Target, a PadR family transcriptional regulator from a Verrucomicrobiota bacterium: MSLTSIMPPHTPIHRFGKDLTTGSYDLIVLDVLREGPAYGYEIRRRIFTQSRGTIAWQSGTLYRVLGDLERRGLVRSAWQGRRHGRQRHYYRLTSAGQRAWREQRAQWAQFSRAVNALLGL

Starting binder: PNKEVKLTKKDIDELLNELEKNTKDFFKEFGIDPKKGILSKEQEKWLKIFINDQGVKVDDFIDEKRAEQ

The predicted pose of the binder on its target:
Amino acid sequence: MSLTSIMPPHTPIHRFGKDLTTGSYDLIVLDVLREGPAYGYEIRRRIFTQSRGTIAWQSGTLYRVLGDLERRGLVRSAWQGRRHGRQRHYYRLTSAGQRAWREQRAQWAQFSRAVNALLGL
Amino acid sequence: PNKEVKLTKKDIDELLNELEKNTKDFFKEFGIDPKKGILSKEQEKWLKIFINDQGVKVDDFIDEKRAEQ
């Protein structure tokens, strides 16, 4: 993967402001990890690419969110694997994390429909 | 066999700028004051994780540049 896939593309893409995205941080990370275990750089990359570049977190934000999720027992992590002689710190959902994902996803779906209806979207 | 990789000045500047920005963001989020050089156990844990991830990014960057040559 290149720096180009981490950095915004040279074609302008509008990004959501921090005030709009903060309330969804837990759900976004849980959703990425529902697809399988991942390490921090990979998670950040998936968020960027799957949002088509509209969600680009500051690096510290991801690690704070992951630490919070781990303290709450929703995510578990460990140093694993060797690739190019390097271990990586992998995160995965716990059973509680899987339940939290389902609950938060359902709440977001209901909330977003309500807000869109109010806004005429 | 040319196992060497060539990096332009622009390539190097972009990499270093991103690493610097990421590090500043990380230090701010985790309350690390680089002038003091004192880390709690929690800060040490997350710093090691963060630095490892930056290394993976650098590895991928270099691998891509090598493949282009």
């Amino acid at each position: 993967m290149s720096l180009t896939s981490i950095m915004p593309p040279h074609t302008p893409i509008h990004r959501f402001g921090k005030d709009l995205t903060t309330g969804s941080y837990d759900l976004i990370v849980l959703d990425v990890l529902r697809e399988g275990p991942a390490y921090g750089y990979e998670i950040r990359r998936r968020i960027f690419t799957q949002s088509r570049g509209t969600i680009a977190w500051q690096s510290g934000t991801l690690y704070r969110v992951l630490g919070d999720l781990e303290r709450r027992g929703l995510v578990r992590s460990a140093w694993q694997g060797r690739r190019h002689g390097r271990q990586r710190h992998y995160y995965r959902l716990t059973s509680a994390g899987q339940r939290a994902w389902r609950e938060q996803r359902a709440q977001w779906a209901q909330f977003s429909r309500a807000v869109n209806a109010l806004l005429g979207l | 066999p040319n196992k060497e990789v060539k990096l332009t000045k622009k390539d190097i500047d972009e990499l270093l700028n991103e690493l610097e920005k990421n590090t500043k963001d990380f230090f701010k989020e985790f309350g690390i004051d680089p002038k003091k050089g004192i880390l709690s156990k929690e800060q040490e844990k997350w710093l090691k994780i963060f630095i490892n991830d930056q290394g993976v990014k650098v590895d991928d960057f270099i691998d891509e540049k090598r493949a282009e040559q």

The site spans helical residues of the target, including Y41, R44, Y63, R64 and E70, the strand residues W79, R88 and H89, and nearby loops. The binder meets it with two helices. All the structures and binding effects described here are computed, and none is measured. Each design is compared with the parent sequence, meaning the best one so far.

What does E18->D + I49->M do to the starting binder? It ranks far lower, and the model cannot place it reliably on the target. Binder E18, in helix 1, has no lasting contact in the parent sequence, whereas I49, in helix 2, rests against target Y63, W79 and H89. Flexible methionine may fit those rings less well than branched isoleucine, though the two substitutions are not separated here.

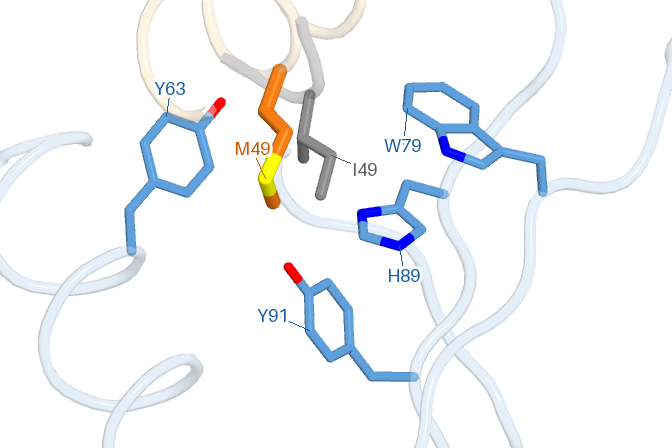
I49->M beside target Y63, W79 and H89, with the old side chain gray, the new one orange and target residues blue. Dashes in these pictures mark polar contacts in a single prediction; some don't hold up in repeat predictions, and the text doesn't count them.

How does F30->L + N52->V + F61->P fare? It is predicted to be strongly deleterious, with no dependable bound structure. In the parent sequence, binder F30 lies against target Y63 and R64, and N52 touches target W79 and hydrogen-bonds to the backbone of Q87. Valine cannot make that bond. Binder F61 has no stable contact, but proline there could disrupt helix 2, so there are several possible causes.

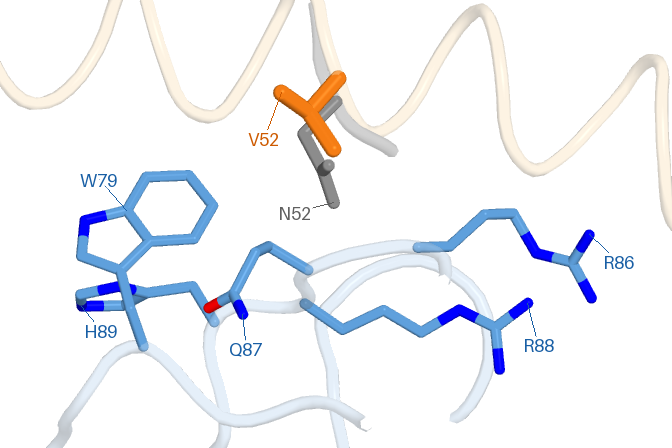
N52->V with target W79, Q87 and H89.

What happens with F50->Q + N52->L? The pair is predicted to diminish binding sharply, and its placement is uncertain. Glutamine removes the binder ring that meets target Y63, while leucine gives up the side-chain hydrogen bond to target Q87. Either loss could weaken the hold of helix 2.

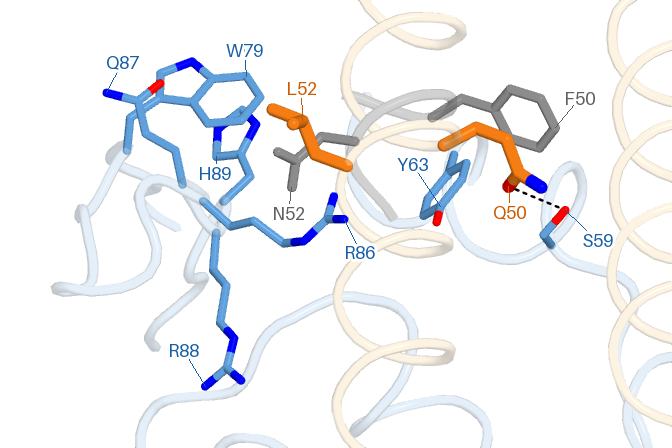
F50->Q + N52->L near target Y63, W79 and Q87.

What is the effect of D25->H + I49->W? By the model, this design is much less likely to bind, and no clear binding mode emerges. Binder D25, in helix 1, originally touches target Q58. Tryptophan may be too bulky for the space that binder I49 fills among the target's rings, but the histidine could also contribute.

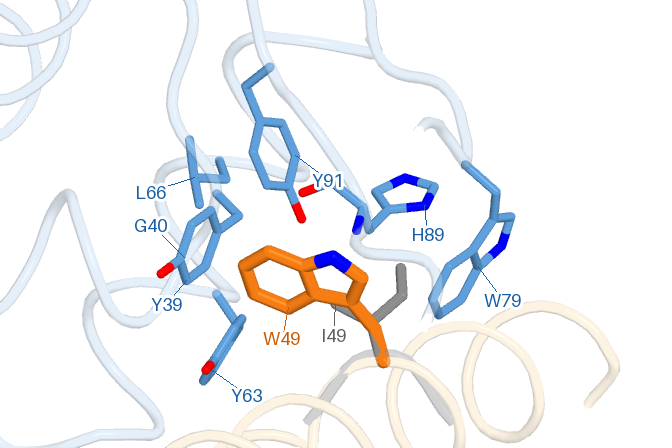
I49->W laid onto the parent sequence's pose, with target Y63, W79 and H89.

How does K57->M, in helix 2, compare? It is predicted to be beneficial and becomes the parent sequence. The binder's lysine lies against target Y41 but brings a positive charge close to target R44. Methionine keeps the Y41 contact and adds target M7, so the gain plausibly comes from relieving repulsion while extending nonpolar packing. Elsewhere, binder K21 now meets target H10, and binder D60 pairs with target R83.

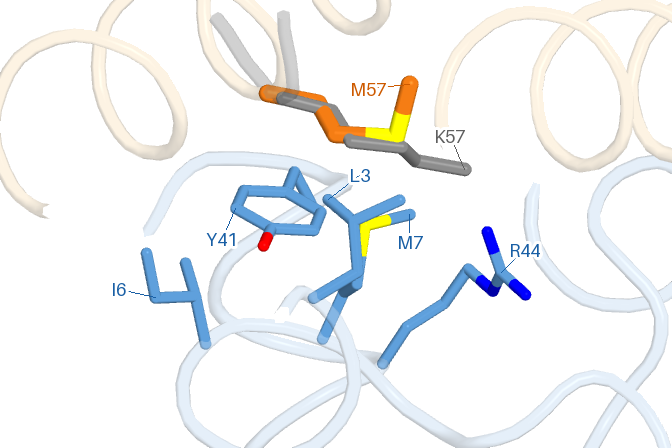
K57->M among target M7, Y41 and R44.

What follows from E18->Q + E29->D + V56->I? The design ranks lower. At binder position 18, glutamine loses the contact that glutamate now makes with target M7. At 29, the shorter aspartate hydrogen-bonds to the backbone of target G60 and T61 but drops the salt bridge to R64. Isoleucine at 56 adds target Y41 and R86 to valine's Y39 and R88, while binder D53 stops packing against target Y63. The losses may outweigh the gains, though no single substitution can be blamed.

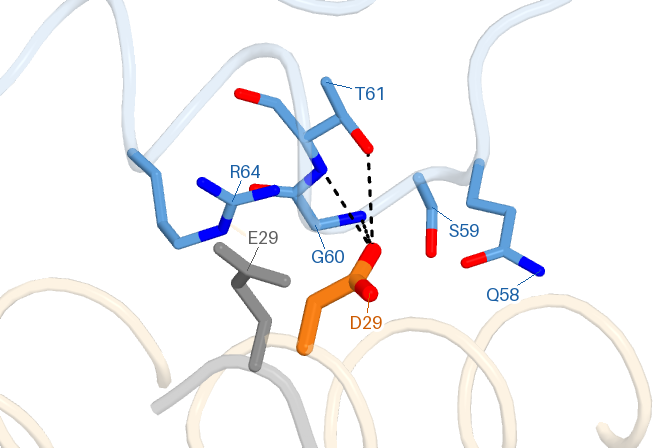
E29->D beside target G60, T61 and R64.

What about W46->M? It is predicted to be neutral and is not kept. The binder's tryptophan, in helix 2, covers target Y63, L66, G67 and Y91, and methionine retains only Y63. Binder D53 gains a hydrogen bond to the backbone of target G40, while binder D60 loses target R83. The large ring appears dispensable despite its broad footprint.

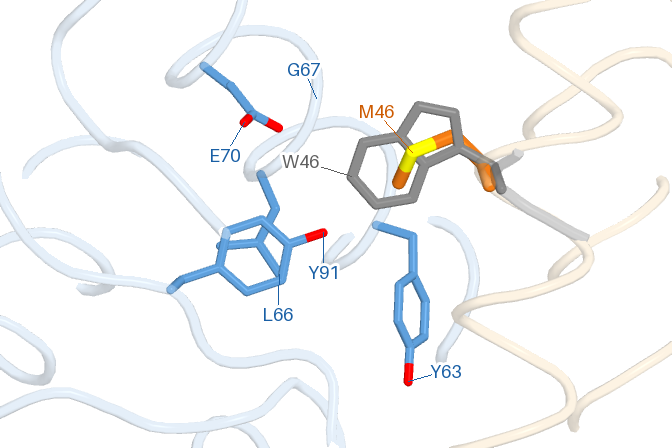
W46->M with target Y63, L66, G67 and Y91.

And D25->S + W46->M? This pair is predicted to boost binding, and both substitutions pass into the parent sequence. Serine trades the aspartate's contact with target Q58 for a hydrogen bond to the backbone of target G60, and methionine again touches only Y63. Binder E18 and N22 also gain polar contacts with target R44. Since W46->M alone is neutral, the serine probably supplies the gain, at least alongside methionine, perhaps because a small hydroxyl group can approach the target backbone closely.

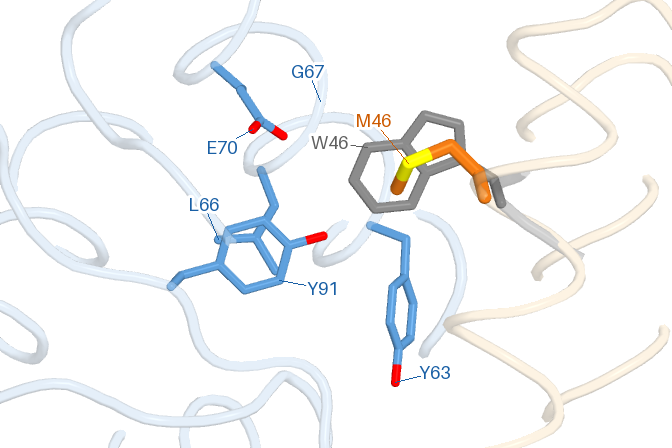
W46->M in this design, near target Y63, L66 and Y91.

Where does E14->M rank? It comes out about level, so the parent sequence stands. Binder E14, in helix 1, only grazes target L3, and methionine finds no consistent partner. A nonpolar side chain probably has little to offer this far out on the rim.

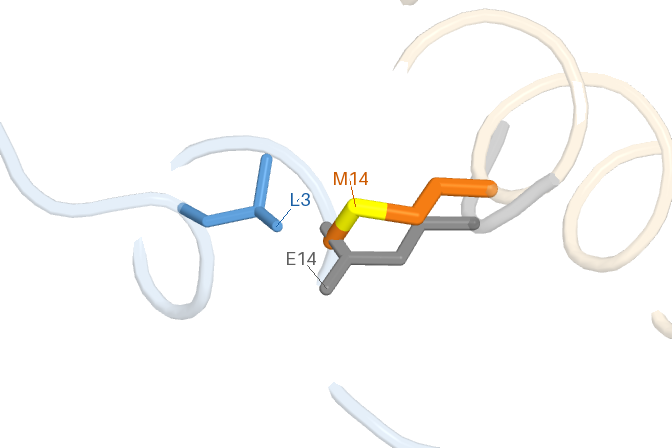
E14->M and target L3.

What comes of K21->Q + K45->N + N52->F? The model finds it far less likely to bind. Glutamine at binder position 21 keeps the contact with target H10. Asparagine at 45, short and uncharged, loses the salt bridge to target E70. Phenylalanine at 52 lies against target W79 and Q87 but cannot hydrogen-bond to the latter's backbone. The lost polar interactions are likely causes, in unknown proportion.

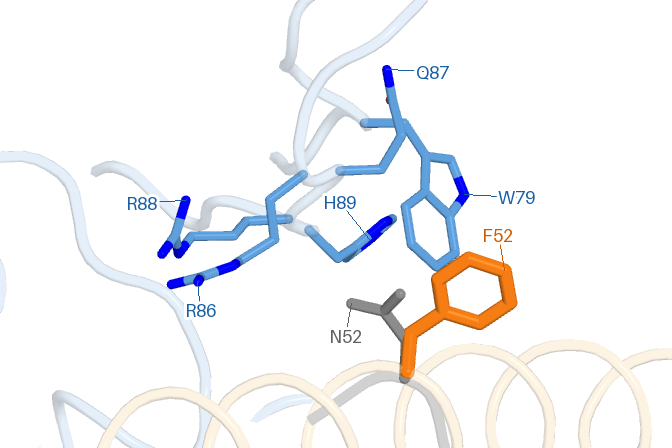
N52->F beside target W79 and Q87.

How does the binder respond to I49->P + D53->S + E64->L? The predicted effect is severely deleterious, and the model settles on no trustworthy complex. Proline replaces the binder's well-packed I49 and could distort helix 2. Binder D53 hydrogen-bonds to the backbone of target G40 and Y41 and to Y63, a network serine is probably too short to reproduce. Binder E64, at the far end of the helix, touches only target M1.

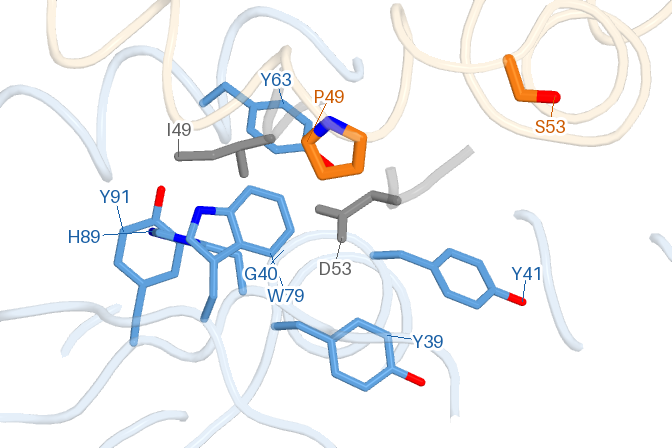
I49->P + D53->S laid onto the parent sequence's pose, with target G40, Y41, Y63 and W79.

What does S25->Y + I49->H + V56->W bring? It ranks far below the parent sequence, with no well-defined position on the target. Binder S25 bonds to the backbone of target G60, where tyrosine may not fit. Histidine puts a polar ring in place of nonpolar I49, and tryptophan greatly enlarges the residue facing target Y39, Y41 and R88. Their effects cannot be told apart.

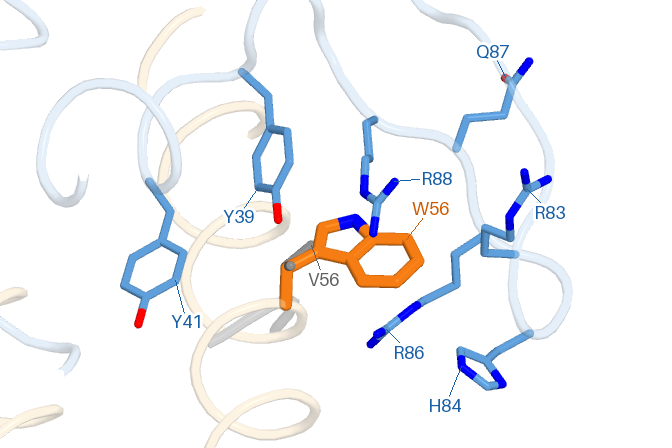
V56->W near target Y39, Y41 and R88.

What difference does N22->S make? Predicted binding is about unchanged, and asparagine stays. In helix 1, binder N22 hydrogen-bonds to target R44 and touches S59, whereas serine hydrogen-bonds to target H10 and S59. One set of polar contacts seems to stand in for the other.

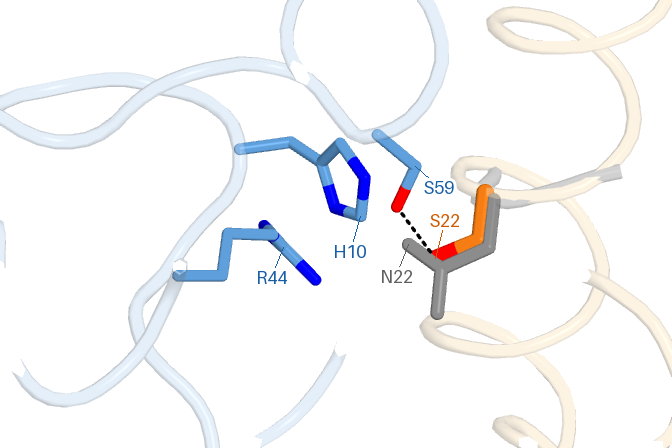
N22->S with target H10, R44 and S59.

What is the outcome of E42->V? This single substitution is predicted to diminish binding greatly, leaving the bound arrangement unresolved. Binder E42, in helix 2, forms a salt bridge with target R71 that valine cannot make. Losing the charge may be responsible, but valine is also a poorer helix former and could unsettle the binder itself.

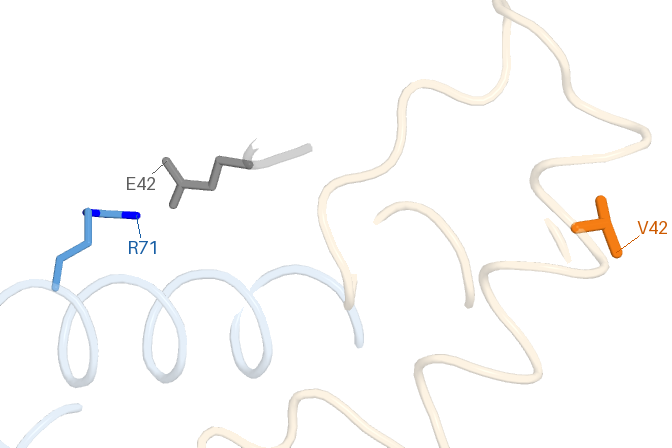
E42->V laid onto the parent sequence's pose, beside target R71.

How does K45->R perform? It is predicted to be neutral, and lysine is retained. Both binder side chains form a salt bridge with target E70. Together with the loss of that bridge in the asparagine design, this suggests that a long, positive side chain matters more than which one it is.

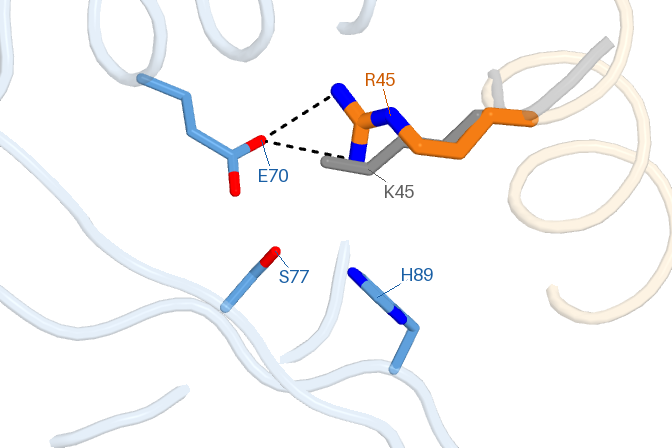
K45->R with target E70, S77 and H89.

What happens with E18->D + F50->Y + V56->F? The design ranks higher, and all three substitutions are carried forward. Aspartate at binder position 18 leaves target M7 and R44 to hydrogen-bond with H10. Tyrosine at 50 keeps a ring against target Y63. Phenylalanine at 56 retains target Y39 and R88 and exchanges Y41 for R86, and its flat face may suit those tyrosine and arginine neighbors. No substitution can take sole credit, but the tolerance of aspartate here points toward I49->M as the trouble in the first design.

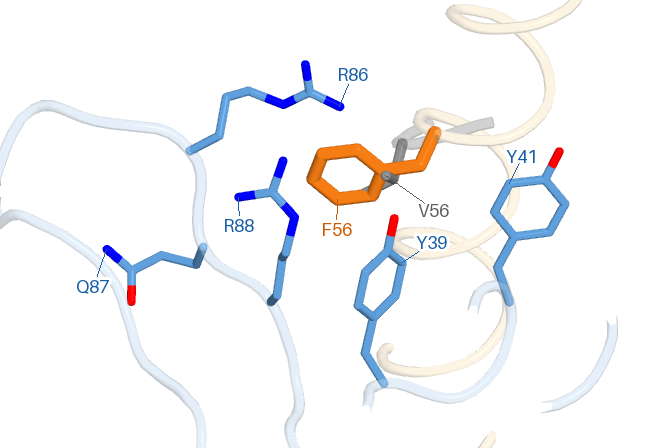
V56->F among target Y39, R86 and R88.

What is predicted for Y50->E + N52->T? The pair is strongly deleterious in the model, which cannot dock it with any certainty. Glutamate replaces the binder ring against target Y63 with a charge that would be costly to bury. Threonine shortens and branches the residue touching target W79. The result echoes F50->Q + N52->L, again without separating the positions.

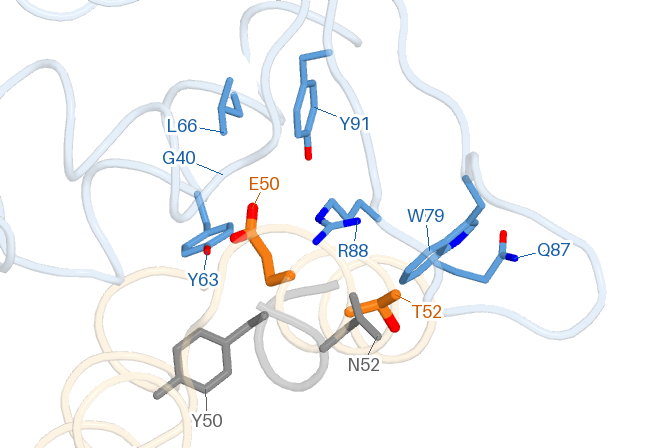
Y50->E + N52->T laid onto the parent sequence's pose, with target Y63, W79 and Q87.

How does F30->E + K45->R + D60->F compare? By the model it is less likely to bind, and it is set aside. Glutamate at binder position 30 only brushes target Y63 and R64, where phenylalanine sits firmly. The binder's new arginine keeps the bridge to target E70 and adds a hydrogen bond to S77. Phenylalanine at 60 still touches target Y41 and R45, but loses aspartate's hydrogen bond and salt bridge to them, along with the contact to target M7. Binder D53 also loses its hold on target Y41. As K45->R was neutral alone, positions 30 and 60 are the likelier causes.

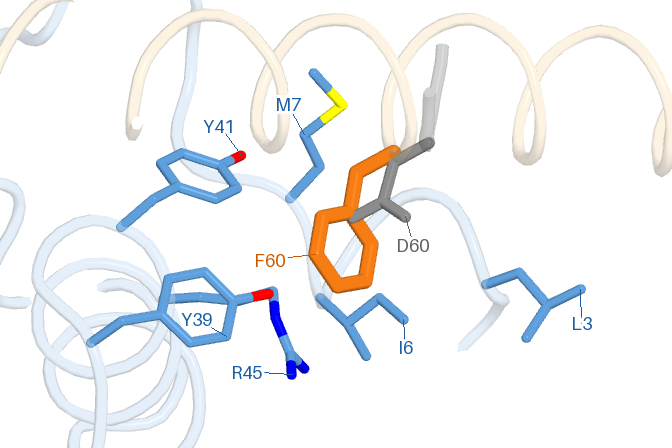
D60->F near target M7, Y41 and R45.

The best design overall carries E18->D + D25->S + W46->M + F50->Y + V56->F + K57->M. It ranks far higher than the starting binder, and its interface is modelled with confidence.

Final binder: PNKEVKLTKKDIDELLNDLEKNTKSFFKEFGIDPKKGILSKEQEKMLKIYINDQGFMVDDFIDEKRAEQ

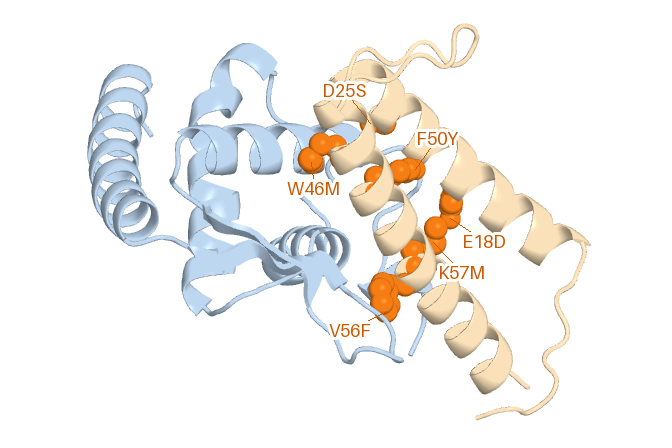
The whole final complex, with the target pale blue, the binder pale orange and the side chains that differ from the start as orange spheres.

The predictions favor a binder that surrounds target Y63 with nonpolar and aromatic side chains, here F26, F30, M46, I49 and Y50, with D53 hydrogen-bonding to that tyrosine and to the backbone of target G40 and Y41. They also favor an uncharged, nonpolar residue at binder position 57, beside target M7 and Y41, and a small hydrogen-bonding residue at 25, beside target G60. Phenylalanine at 56 is part of a favored combination, while positions 14, 22 and 46 tolerate the changes tried.

Around this core, the predictions favor complementary charges: binder E29 with target R64, lysine or arginine at 45 with target E70, and binder D60 with target R45. Binder E42 also looks worth keeping, although its bridge to target R71 is not among the final design's contacts.

The things to avoid, on these predictions, are a positive charge at binder position 57 near target R44, valine at 42, polar replacements for the rings at 30 and 50, and proline within helix 2. Every design that changes binder I49 or N52 ranks far lower, so both are best left alone, although neither is ever changed by itself.